Engineer: What surface does this minibinder cover?

Analyst: A patch of loops and a short helical stretch on an Actinomycetes SMP-30/Gluconolaconase/LRE-like region-containing protein. Every structure, gain, loss and tie here is computed rather than measured.

Engineer: The target sequence is: MRVLLAAMAVLVLFTGTAQAKPRHIEARSPSLHPEGVAWDLSRGQFLVSSLRHGTVSLVGTNGRVRPLVTGTHMVSTFGLQVDGGRLLVAYGDIGFGERSVPGQSGLGIFDLRTGRALKYVDIPNGANDIAVDPRGNAYVTGALGDTIWKVGRDGTVTPFARDSRLGGPSIGNNGIAWDPRGFLVTGHYTDGTLFKVTQNHVEELPAPKLPGADGLTLTPQGLVVVTNGLAAPGRNAVTLLDTRTWQVKSQRDWKTAPTTAARTPHGTYVLSGRVDLLVRGETTDEFSLDR

The starting binder is: MKKKERKKKIKAYLQQMIFLFFIFFHQIGEKFKELMDSDDDDGDDETRKKKLKKLIKMIKVFLKQFKKLLKQFKKFLKKVKEEEEDEEE

The two are predicted to dock like this:
């Protein structure tokens, strides 16, 4: 009895000491420059995009990188989302890829398990980021236009909301998140305004302006807003907003230009893909994820 | 290529050019601010020279990207002209 209980206690302690996940993950892959990140719960790994290669790679919490989506159709990849067994990828040509298909802008749908392409659909006006509702509809921002696009599970693309405040002569609607209360939240990159969006309706949220608003990530603690100064004036920072009041709960400065974040069981990790180097005509093989 | 599809392609080229212009202008402005701030130090000529060299390199990279995009646009327009001439025959 006592030996069996001691053995069970040792086994429980051994299994209960599952490795703590690092707060800082350094990763390396040739000139990847990821802009988008998602969590693949089925693998316990990150998925990262590539501005340079137009791929999607798996990144372990130990920083090991391996390919998942490797074709040459997508010039650059941006926002990523996991929806059950599907991987959704915003892609296009914004001038930083190793290939060129001028004007390319779309949503790629892939089998999450295999990385095999299931469908590509065109998205007007510079597809950038993706939110998914509980029914599997995708909502894609058009950063160079005034429209958020809805993509049904069958691949049908329709305008979800069109409003001049989502666009302008500058880079507009960029990050996007689904709020379980039944609406989208999107940010205007250049002016930092946050909007609540429902079918054909756009409403400004009572949040402070966060110029450079890029990725939006909903968490139990609130809305994580990642800001940068990559393409307009903006602070390299991560801001947490209360989703009842839309006021700032916390804000942290970031040393390099962060673009977005992924919620994981181990915390919310912020991506630093060194896009700041790429837009200046430089490159590096290193990128990081930080919680 | 259909007339409607041609219009969409032209718009997409123009949007990409405008996007690159906004990024380039912003990044050059940030680099220029860094250079102007260092001039107040009355400082190390090698540091100022290094910052100026980086600014010039960034400008060259932008001009190369913009020139490449313009060349691709001209090639697209030439292809459109050839298709129109074939359709007339």

Mutations are always the binder's, and residues numbered above 89 are the target's. Leu20 touches target Phe96, while Gln27 touches Val279 and hydrogen-bonds to Arg280 and the Leu230 backbone. Is the L20F, Q27N variant worse at binding than the start?

Analyst: No, they're predicted to be comparable, so the start remains the incumbent. Phe20 still meets Phe96 and Asn27 keeps those hydrogen bonds, which may explain the tie.

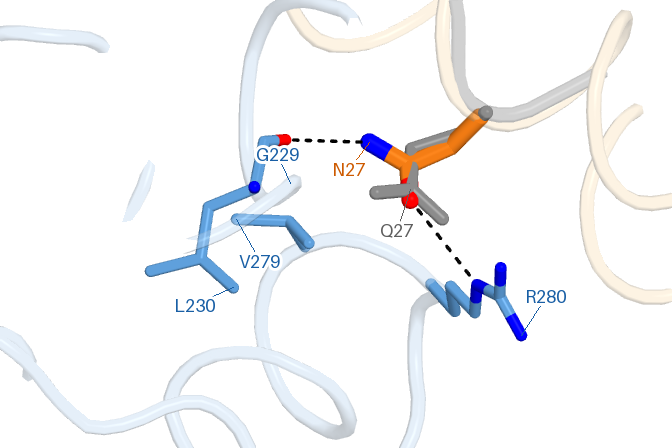
Q27N beside Leu230 and Arg280, with the old side chain gray, the new orange and target residues blue. In every panel, a dashed line is a polar contact in that particular model; the text counts only contacts that most of the models share.

Engineer: Gln16 hydrogen-bonds to target Asp93 and the Gly103 backbone, Gln72 to Ser100, and both touch Pro102. Does Q16L with Q72N improve affinity?

Analyst: No, predicted affinity drops. No reliable pose emerges. Leucine cannot make Gln16's side-chain hydrogen bonds, but either mutation could be responsible.

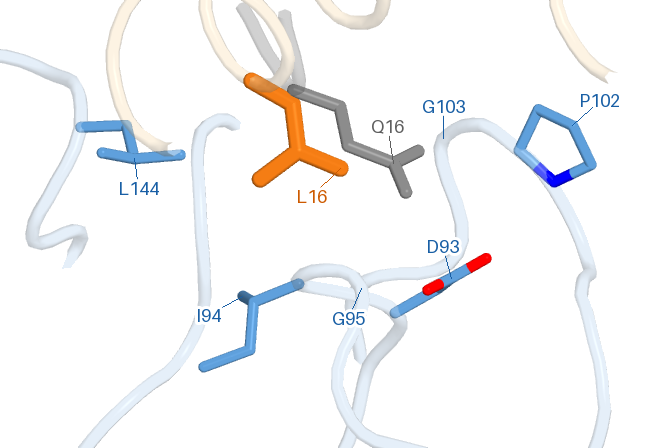
Q16L near target Asp93, Pro102 and Gly103.

Engineer: Tyr13, like Gln72, rests on target Pro102; Phe21 and Phe62 have no lasting contact. Is the Y13F, F21L, F62Y, Q72A variant a better binder?

Analyst: Yes, it's predicted to be far better and becomes the incumbent. Tyr62 lies against Phe96 and Val279 and hydrogen-bonds to the latter's backbone. Phe13 and Ala72 keep Pro102, and Leu21 stays uninvolved. The added hydroxyl plausibly anchors helix 2, though its effect isn't isolated.

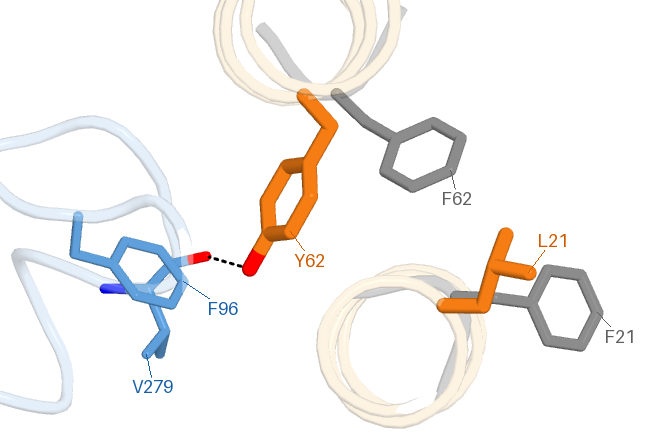
F62Y and F21L with target Phe96 and Val279.

Engineer: Ala12 touches target Gly103, Met58 touches Arg280, and Leu69 touches Pro102. His26 hydrogen-bonds to the Gly229 and Ala232 backbones. Do A12Q, H26N, M58D and L69F undermine the incumbent?

Analyst: Yes, severely, according to the prediction. Without a dependable pose, contacts can't explain why, though asparagine may be too short to replace histidine.

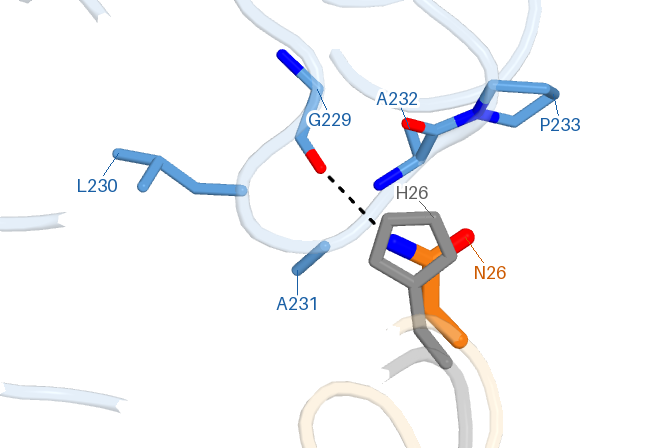
H26N by the target loop from Gly229 to Pro233.

Engineer: Gln27 bridges target Leu230 and Arg280, and Glu30 grazes Arg280. Would I regret ordering Q27N with E30Q?

Analyst: Probably; modelled binding gets worse. Asn27 keeps its Leu230 bond but this time loses Arg280. Since Q27N is tolerated alongside L20F, removing the negative charge near that arginine may contribute, although the background also differs.

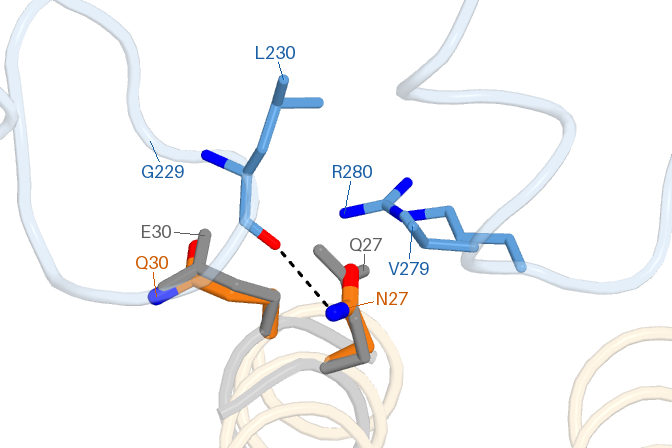
Q27N and E30Q near target Leu230, Val279 and Arg280.

Engineer: Gln15 hydrogen-bonds to target Asn125 and the Leu144 backbone, His26 and Gln27 hold the loop around Leu230, and Gln65 touches Gly95. Is the Q15W, H26W, Q27L, Q65S variant worse?

Analyst: Yes, it's predicted to be far worse. Its placement is uncertain, but trading several hydrogen-bonding side chains for hydrophobic ones is a likely cost.

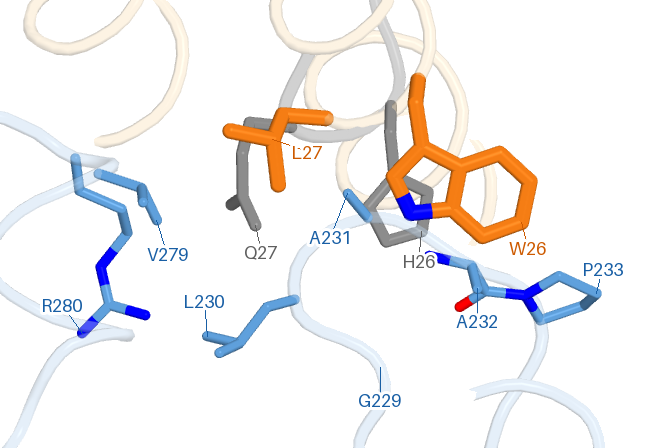
H26W and Q27L with target Gly229 to Pro233 and Arg280.

Engineer: Val61 touches target Gly281, and Lys68 has no consistent partner. Does V61F with K68M improve affinity?

Analyst: Yes, computed affinity improves, making this the incumbent. Phe61 reaches Phe96 as well as Gly281, Met68 lies along Glu98 and Arg99, and Gln65 now bonds to the Gly95 and Gly97 backbones. Helix 2 probably buries more surface, through either mutation or both.

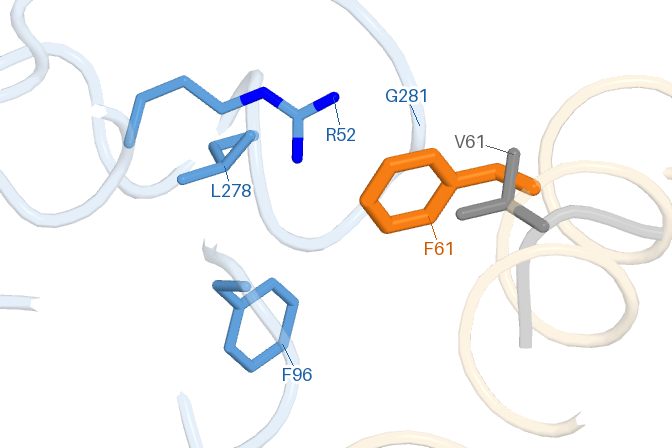
V61F among target Arg52, Phe96, Leu278 and Gly281.

Engineer: Gln15 and His26 hydrogen-bond to target loops, while Leu20 and Phe61 share Phe96. Does combining Q15Y, L20Y, H26T and F61N give a better binder?

Analyst: No, a far poorer one is predicted. Tyr15 and Thr26 disengage, and Asn61 bonds to the Gly281 backbone but leaves Phe96. Tyr20 keeps leucine's contacts, so the other mutations look likelier causes.

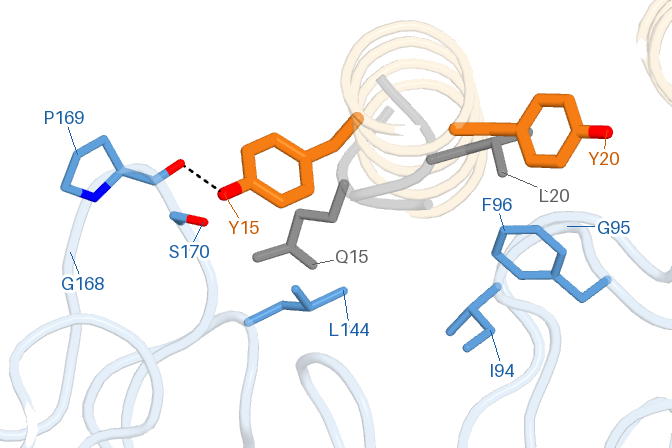
L20Y and Q15Y with target Gly95, Phe96 and Leu144.

Engineer: Lys9 brushes target Pro102 and Gly103, and Leu20 covers Gly95 and Phe96. Does K9R with L20F undermine the incumbent?

Analyst: No, it keeps pace in the predictions, and the incumbent stays. Phe20 has the same partners, and Arg9 bonds to the Pro102 backbone, perhaps too near the solvent to help.

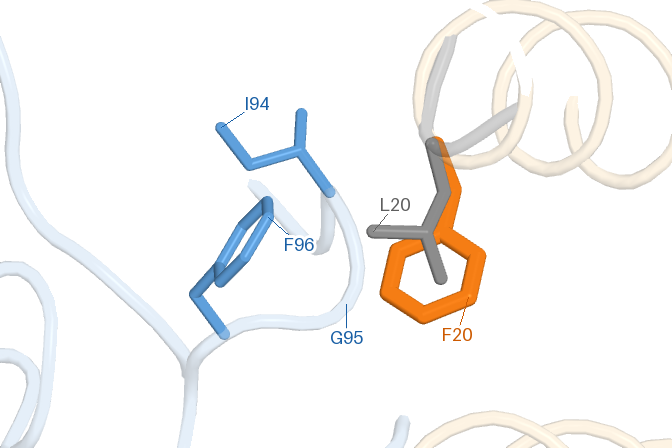
L20F beside target Ile94, Gly95 and Phe96.

Engineer: Ile23 nestles among target Phe96, Ala231 and Val279, and Ala72 meets Ser100 and Pro102. Lys9 skims Pro102, as Lys57 does Glu282. Would I regret ordering K9L, I23Q, K57Q and A72Y together?

Analyst: Probably; predicted binding gets far worse. The binder sits differently, with Gln23 bonding to the Leu230 backbone and Tyr72 over at Asn125 and Leu144. Polarity in a hydrophobic pocket, or bulk at position 72, may disfavor the original pose.

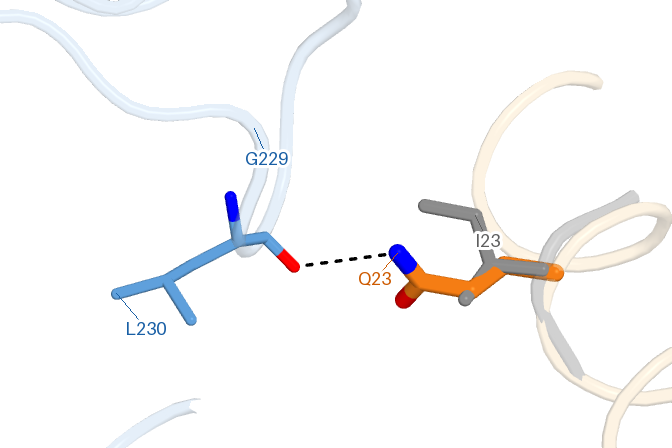
I23Q near target Gly229 and Leu230, with the old binder laid onto the new pose.

Engineer: Gln16 bonds to the target's Asp93 and Gly103 backbones, and Gln27 to Leu230 and Arg280. Glu30 grazes Arg280, and Lys57 grazes Glu282. Is the Q16W, Q27K, E30K, K57R variant worse?

Analyst: Yes, it's computed to be worse. Trp16 moves onto Ile94, Leu144 and Ile171, Lys27 and Arg57 make only glancing contact, and Lys30 has no stable partner. Lost hydrogen bonds and positive charge near Arg280 probably outweigh the new packing.

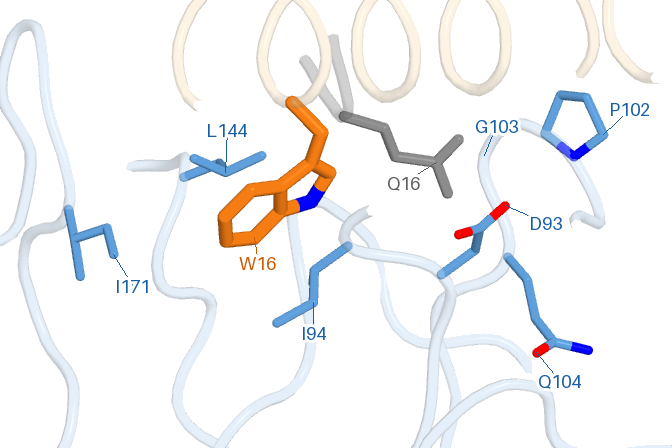
Q16W among target Asp93, Ile94, Gly103, Leu144 and Ile171.

Engineer: Leu20 rests on target Gly95 and Phe96, while binder Leu52 has no regular contact. Does L20F with L52V improve affinity?

Analyst: No, predicted affinity is steady, so neither is kept. Phe20 adds Ile94 and Val52 stays unengaged. Leucine at position 20 apparently covers this spot well enough.

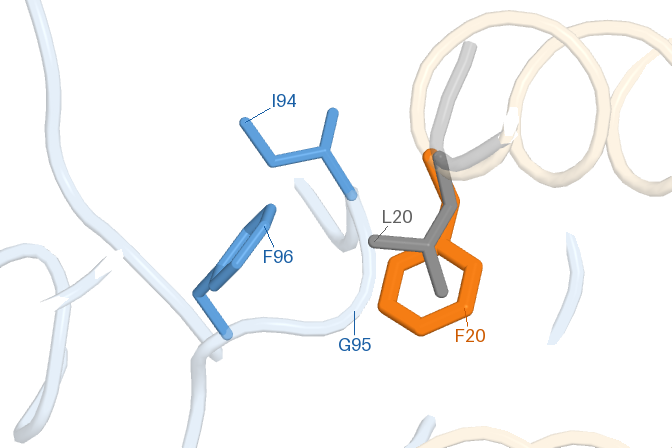
L20F with target Ile94, Gly95 and Phe96.

Engineer: Ile23 fills the pocket by target Phe96. Glu34 forms a salt bridge with Arg280, which Glu30 brushes, and Phe76 skims Pro102. Is the I23R, E30S, E34K, F76I variant a better binder?

Analyst: No, it's expected to be far poorer. Arg23 bonds to the Ile94 and Gly95 backbones but abandons Ala231 and Val279. Ser30 and Lys34 lose Arg280, while Ile76 meets Pro102. Both the charge at position 23 and the broken salt bridge may hurt.

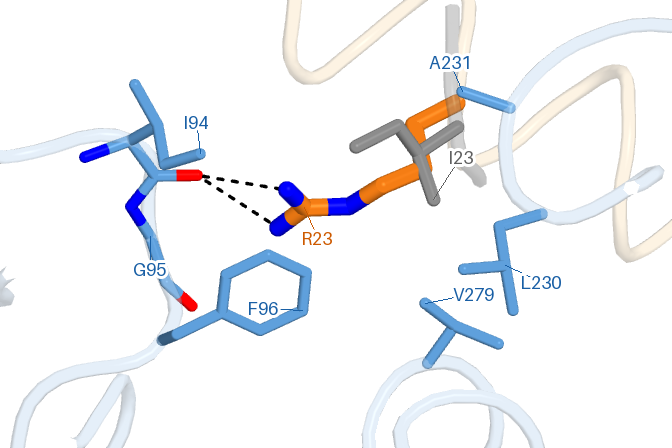
I23R among target Ile94, Gly95, Phe96, Ala231 and Val279.

Engineer: Ile23 spans target Phe96, Ala231 and Val279, and Lys54 just reaches Glu282. Does I23L with K54F undermine the incumbent?

Analyst: Yes, modelled binding weakens. Phe54 settles against Arg280 and Glu282, but Leu23 loses Val279, and Leu20 slips off Gly95 and Phe96. Isoleucine's shape may matter, although K54F could share the blame.

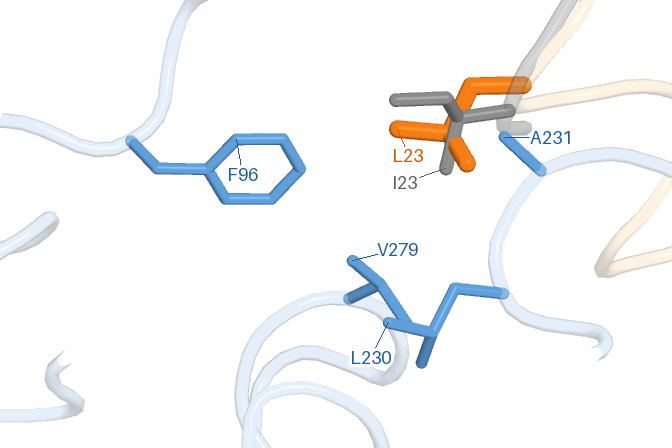
I23L beside target Phe96, Ala231 and Val279.

Engineer: Which design comes out best?

Analyst: The one carrying Y13F, F21L, V61F, F62Y, K68M and Q72A. It's predicted to bind far better than the start, with a confidently modelled interface: MKKKERKKKIKAFLQQMIFLLFIFFHQIGEKFKELMDSDDDDGDDETRKKKLKKLIKMIKFYLKQFKMLLKAFKKFLKKVKEEEEDEEE

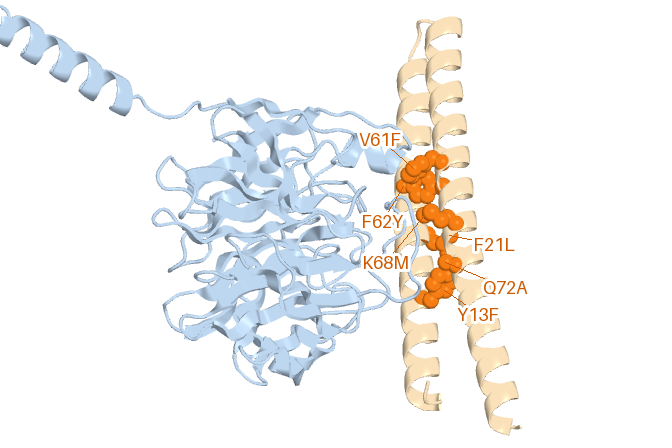
The final complex, with the target pale blue, the binder pale orange and side chains changed from the start as orange spheres.

Engineer: So what does this target want?

Analyst: The predictions favor hydrophobic cover around target Phe96 and Val279: isoleucine at binder position 23, leucine or phenylalanine at 20, and the aromatics Phe61 and Tyr62, though each of those arrives with other mutations. Phe19, Phe22 and Met68 extend the packing onto nearby loops.

Around that, they favor binder Gln15, Gln16, His26, Gln27 and Gln65 hydrogen-bonding largely to loop backbone, and Glu34 facing target Arg280. Judging from combined mutations, avoid polar or charged residues at 23, hydrophobic replacements for those hydrogen-bonding side chains, and extra positive charge near Arg280.